Side-chain swaps in a minibinder against a UTRA domain-containing protein

The target was a UTRA domain-containing protein from uncultured Fretibacterium sp., possibly just one domain of it: MGMEPDSVVLRSGSFEAPKSVSKFLRVPLGTSIFHAVRLRRLDEEPLLLEYVYLSEAAFPGISDRTLSSSSLYSVLEEEYGADLSVGQETISVTYVDAWEARHLRVSEGSPAFFVRSVVTDGGGTPVEYCKSVIRSDRLRLIYHNAACREEEA

The starting design was an 88-residue minibinder: PPDKITLEIDGKKYTSDAKKSIDPKTGNTLLHVIIKDESPELIDLFFTLLKSAAVMLEDENGKRLPAKHKVERKSGKTLILDLDIEPQ

Predicted starting complex, target first:
Amino acid sequence: MGMEPDSVVLRSGSFEAPKSVSKFLRVPLGTSIFHAVRLRRLDEEPLLLEYVYLSEAAFPGISDRTLSSSSLYSVLEEEYGADLSVGQETISVTYVDAWEARHLRVSEGSPAFFVRSVVTDGGGTPVEYCKSVIRSDRLRLIYHNAACREEEA
Amino acid sequence: PPDKITLEIDGKKYTSDAKKSIDPKTGNTLLHVIIKDESPELIDLFFTLLKSAAVMLEDENGKRLPAKHKVERKSGKTLILDLDIEPQ
């Protein structure tokens, strides 16, 4: 069955790096960076909020682009040649605030997965910092073992 | 019929064939799953969810299968999901 992904861009543009972003991107406080907040959906149902911060030095002109429902990572890979597999991630639980809850259509204080990732270039320089707040109760991975299905018949 | 892996998100299912083998050193079942779609946005969403989530593998009856997984983005339209499943 087909699935129809899209994204709602809630914030996008060039902003001054706050303290946490400055730390993870290893840039001076107040450095101009690209920032976007996207509500990612499947069949118009919200799944996650994505907070992306990109080095404008690594991605010249990214702040001038109009983001759509298309994949940001495809733009970074195809147009900028970024290798988005090189980096580090952490996973923890967070409790959504009122603003996140409204967009995710969950109750304020609901648990969610919190994923923080930093992607680096070939020299080890951070180029992308991403925070994701993901609804935790909606994802399953199911193995269909062909041998077991024969027994059920 | 081939072995298959389903990724279910909010009740919506995406099913791919799985290439099965046995690791001769451990006896673990190895599944190699190639997830392809013409929608780069869907592939990116799956990558984010599979890379980022504490996903636990289940059988068709909802029983947990102890496993390790690794996801790799091969291209804007292709993911590789590898599962290493302990013997039951």

The site centred on the target strand running from Leu139 to His144. The binder's first strand paired with it through backbone hydrogen bonds, while the binder's first helix lay across a neighbouring patch that included target Arg40, Leu42, Leu47, Phe113 and Val115. Nothing was measured at the bench, so every structure and outcome here came from computational prediction. Each candidate carried one swap and was compared with the template, meaning the best design up to that point.

With Leu65 to Val, the binder was predicted to hold the target much as before. This binder loop residue had rested against target Tyr143, and the shorter valine made no lasting contact. Binder Asp3, Ile5, Leu31 and Ile85 also met that ring, which may have made Leu65 dispensable. The template kept leucine.

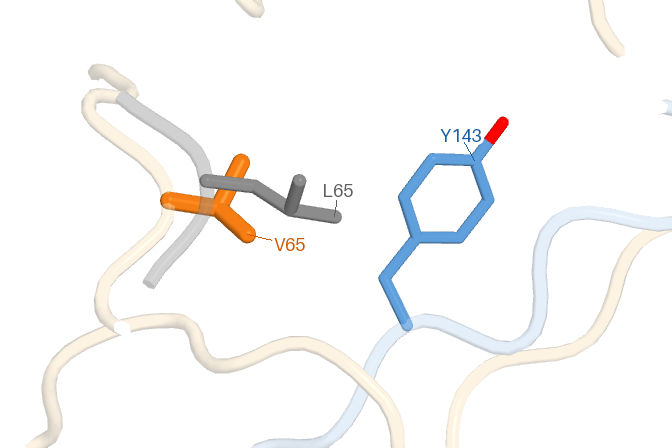
Leu65 to Val beside target Tyr143, with the old side chain gray, the new one orange and target residues blue. The close-ups each come from a single predicted structure, whose polar contacts are dashed; some don't hold up in repeat predictions, and the text doesn't count them.

Next came Asp10 to Phe, which raised the predicted affinity. In the loop after the binder's first strand, aspartate had formed a salt bridge with target Arg138 but also sat close to the negative charge of Glu45. Phenylalanine kept the backbone hydrogen bond to Arg138 and lay against target Glu45, Leu47, Arg135 and Arg138. Removing the repulsion plausibly outweighed losing the salt bridge, although contacts elsewhere shifted too. This candidate became the template.

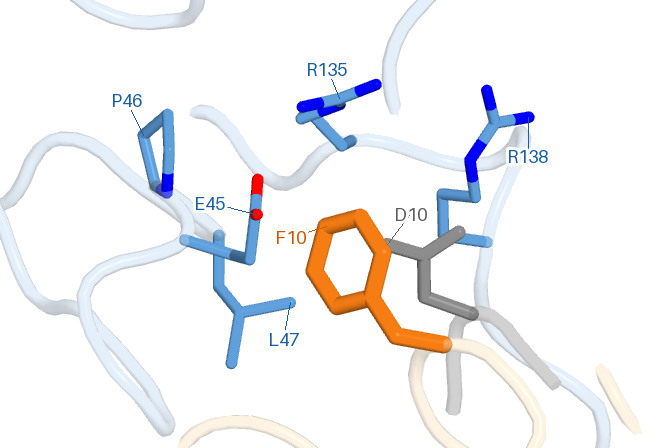
Asp10 to Phe among target Glu45, Leu47, Arg135 and Arg138.

When Ser52 to Val was applied, predicted binding went up. In the template, this serine on the binder's first helix had touched target Phe113, and valine reached Ile134 as well. A hydroxyl is poorly satisfied among greasy side chains, so a small hydrophobe probably suited the spot better. Valine joined Phe10 in the new template.

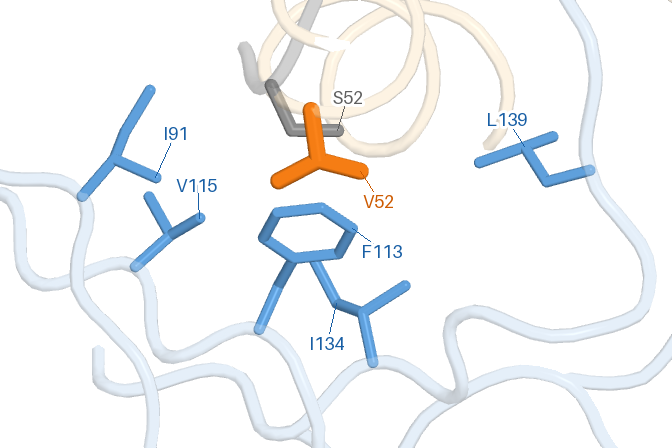
Ser52 to Val near target Phe113, Val115 and Ile134.

For Phe10 to Tyr, the computed binding result was parity with the template. Tyrosine kept the ring's contacts, added packing on target Pro46, and hydrogen-bonded to the Pro46 backbone and to Arg135. Such bonds often just replace bonds to water, which could explain the lack of gain. Phe10 stayed.

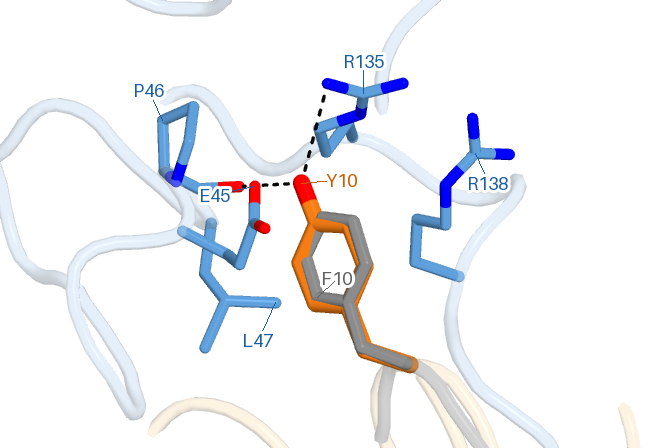
Phe10 to Tyr with target Glu45, Pro46, Leu47, Arg135 and Arg138.

Leu49 to Ile appeared to have no real effect on predicted binding. Leucine, on the binder's first helix, had packed against target Leu139, and isoleucine added Leu47 and Leu48. Either hydrophobe seemed to cover the patch adequately, and the swap was not kept.

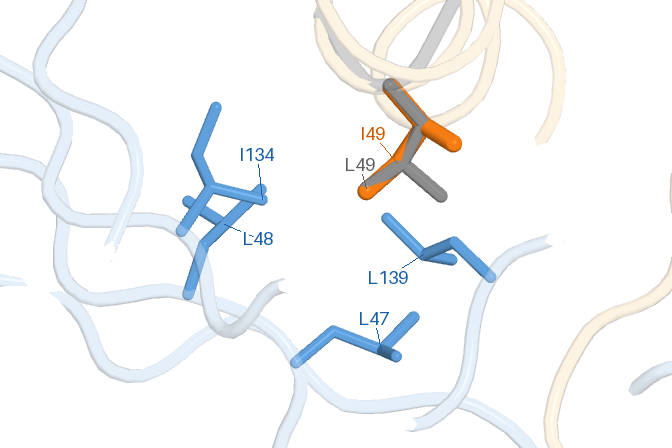
Leu49 to Ile facing target Leu47, Leu48 and Leu139.

In binding terms, the Phe10 to Ala candidate was essentially unchanged in the model. Alanine gave up the side-chain packing on target Leu47 and Arg138, retaining contact with Glu45 and the backbone bond to Arg138. Since alanine, tyrosine and phenylalanine fared alike, the earlier gain probably came more from removing aspartate than from adding a ring. The template retained phenylalanine.

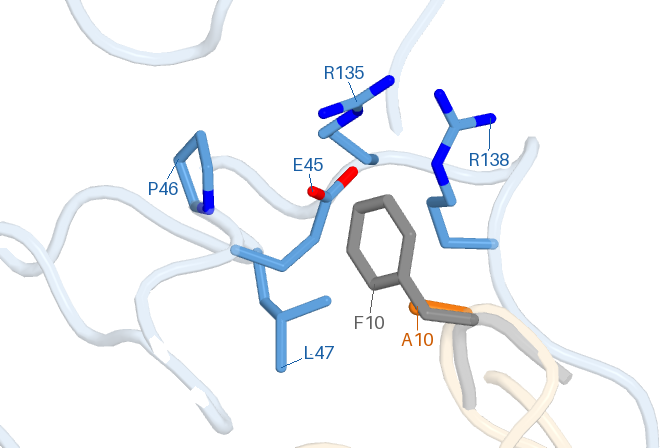
Phe10 to Ala near target Glu45, Leu47 and Arg138.

With Ile85 to Leu, the binder was expected to bind about as avidly as the template. Both isomers packed against target Tyr143 from the binder's last strand, so the position of the branch apparently mattered little. Isoleucine remained.

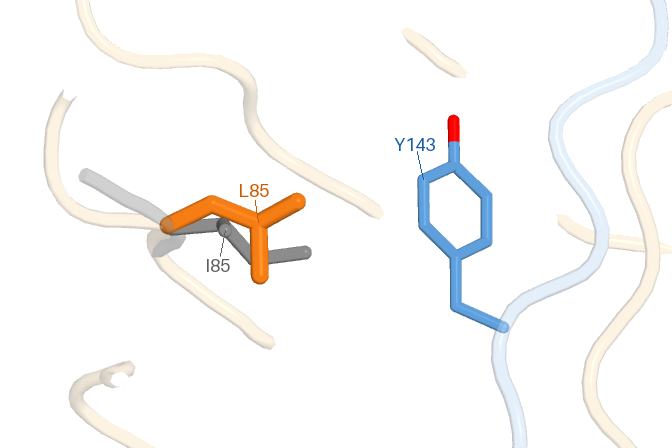
Ile85 to Leu against target Tyr143.

Then there was Thr6 to Val, which neither raised nor lowered the predicted affinity appreciably. On the binder's pairing strand, threonine had hydrogen-bonded to target His144. Valine, similar in shape but lacking the hydroxyl, packed against the histidine instead. The backbone bond to target Ile142 survived, and may have mattered more than either side chain. The template was left alone.

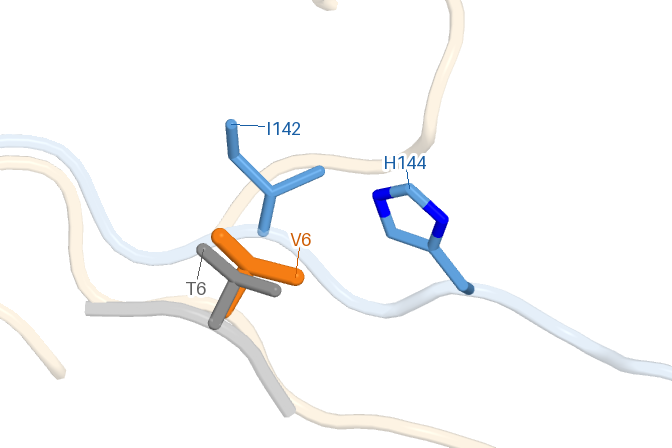
Thr6 to Val beside target Ile142 and His144.

When Phe47 to Trp was made, predicted binding stayed flat. From the binder's first helix, both rings touched target Tyr73 and Val86, so the larger indole found no new partner. Nearby, binder Asp44 lost its packing on target Ser71, and binder Arg73 its hydrogen bond to target Ser74. The swap was dropped.

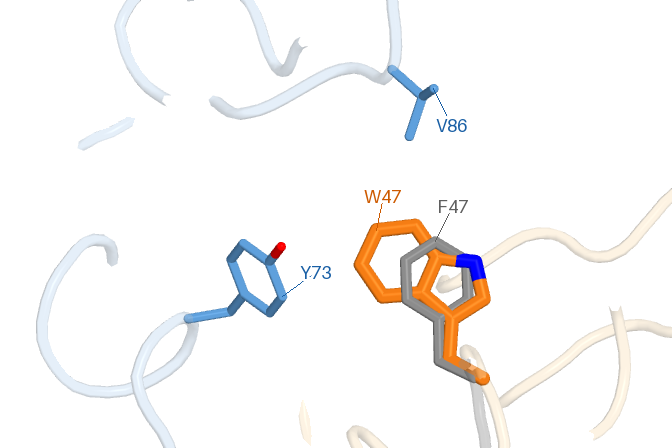
Phe47 to Trp with target Tyr73 and Val86.

The Leu49 to Met candidate came out level with the template in computed binding. Flexible methionine kept the contact with target Leu139 and extended to Leu47 and Ile134. As with isoleucine, touching more residues brought no benefit, suggesting that this position accepted various aliphatic shapes. Leucine stayed in place.

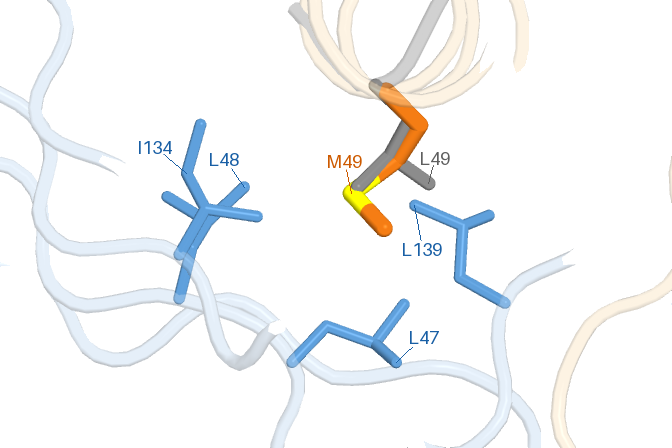
Leu49 to Met among target Leu47, Ile134 and Leu139.

Leu45 to Val seemed to leave predicted binding where it was. Leucine, also on the binder's first helix, had lain against target Leu42 and Leu47. Valine held on to Leu42 and traded Leu47 for Arg40, perhaps preserving enough packing to compensate. It was not carried forward.

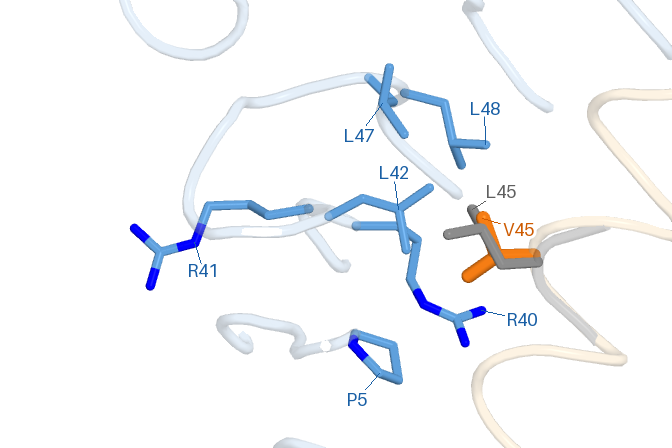
Leu45 to Val near target Arg40, Leu42 and Leu47.

As for binding, the Glu60 to Arg candidate was modelled as about the same. This binder loop glutamate had made a hydrogen bond to target His144 and a salt bridge to Arg149. Arginine lost both, instead packing against target Cys148 and bonding to its backbone. The contacts did not clearly explain why a charge reversal cost so little. Glutamate was retained.

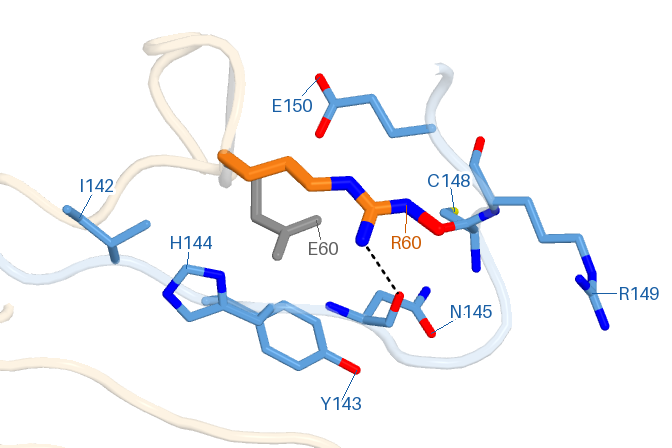
Glu60 to Arg beside target His144, Cys148 and Arg149.

With Glu41 to Val, predicted avidity for the target was again much the same. Glutamate, early in the binder's first helix, had hydrogen-bonded to target Ser7 and Arg40 and touched Pro5, Asp6, Ser69 and Ser70. Valine kept only Pro5 and Ser70. The Ser7 bonds had also vanished in the Ala10 candidate without evident cost, so they were probably loose. The template did not change.

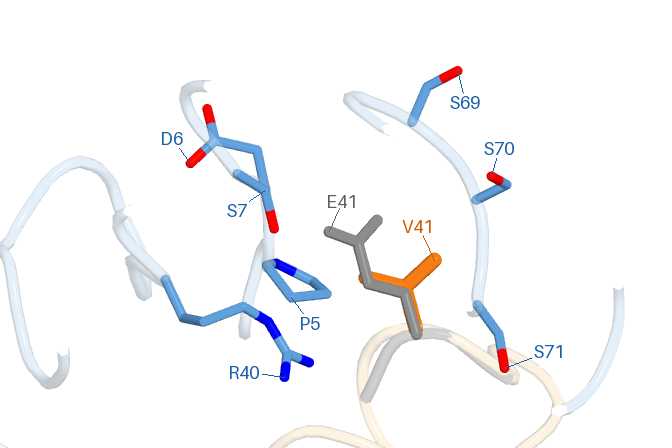
Glu41 to Val among target Pro5, Ser7, Arg40 and Ser70.

Leu57 to Ala followed, and the expected affinity was neither clearly higher nor lower. Leucine, in the loop after the binder's first helix, had packed on target Leu141, which alanine only grazed. Binder Met56 also lost contact with target Leu139. Coverage of Leu141 by binder Ile5 and Leu7 may have cushioned the loss. Leu57 was kept.

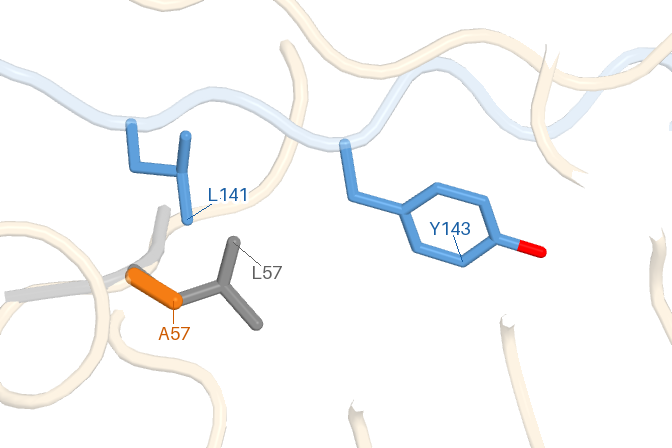
Leu57 to Ala near target Leu141 and Tyr143.

When Leu81 to Ile was introduced, computed binding held steady. Leucine, on the binder's last strand, had only brushed target Leu141, and isoleucine had no persistent target contact, so there was probably little to lose. This swap was not adopted.

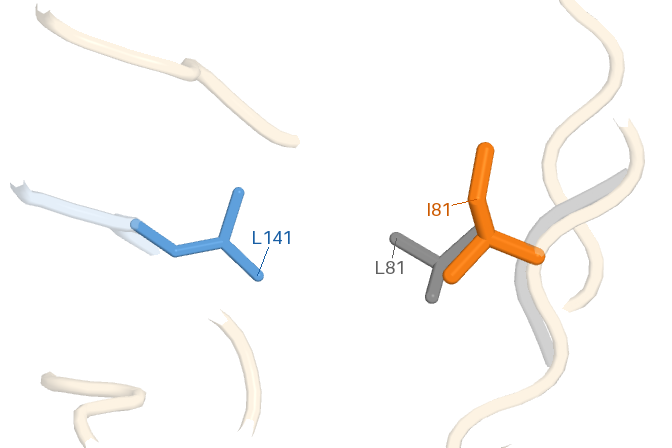
Leu81 to Ile near target Leu141.

The best design overall therefore carried Asp10 to Phe and Ser52 to Val. It was predicted to bind far better than the start, with a confidently modelled interface: PPDKITLEIFGKKYTSDAKKSIDPKTGNTLLHVIIKDESPELIDLFFTLLKVAAVMLEDENGKRLPAKHKVERKSGKTLILDLDIEPQ

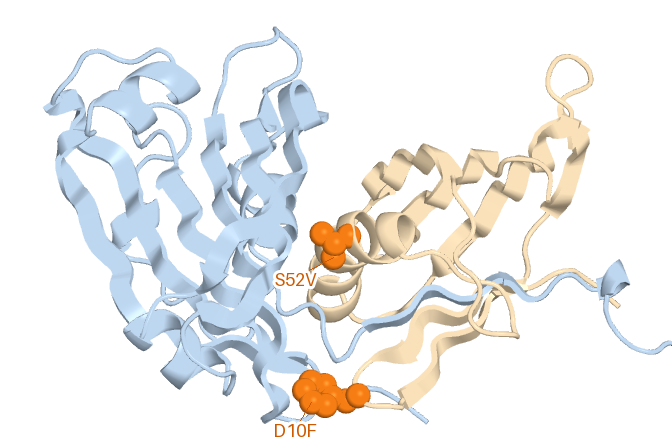
The final complex, with the target pale blue, the binder pale orange and the side chains that differ from the start as orange spheres.

The predictions favored a binder built around backbone pairing, with binder Lys4, Thr6, Glu8, Phe10 and Glu58 bonding along target Arg138 to His144. Hydrophobic side chains flanked that pairing: binder Ile5, Leu7 and Ile9 covered target Leu141, Tyr143, Leu139, Leu42 and Leu47, while helix residues Leu45, Phe47, Leu49 and Met56 covered the adjoining patch. Binder Glu8 and Glu58 formed salt bridges with target Arg140, though neither was varied.

The clearest preferences were for a small hydrophobe at binder position 52, facing target Phe113 and Ile134, and an uncharged residue at position 10, where aromatic and small side chains did equally well. The things to avoid were an acid beside target Glu45 and serine against that hydrophobic patch. Elsewhere, extra bulk or hydrogen bonds earned no predicted gain, and trimming side chains was tolerated singly, though such trims were never combined.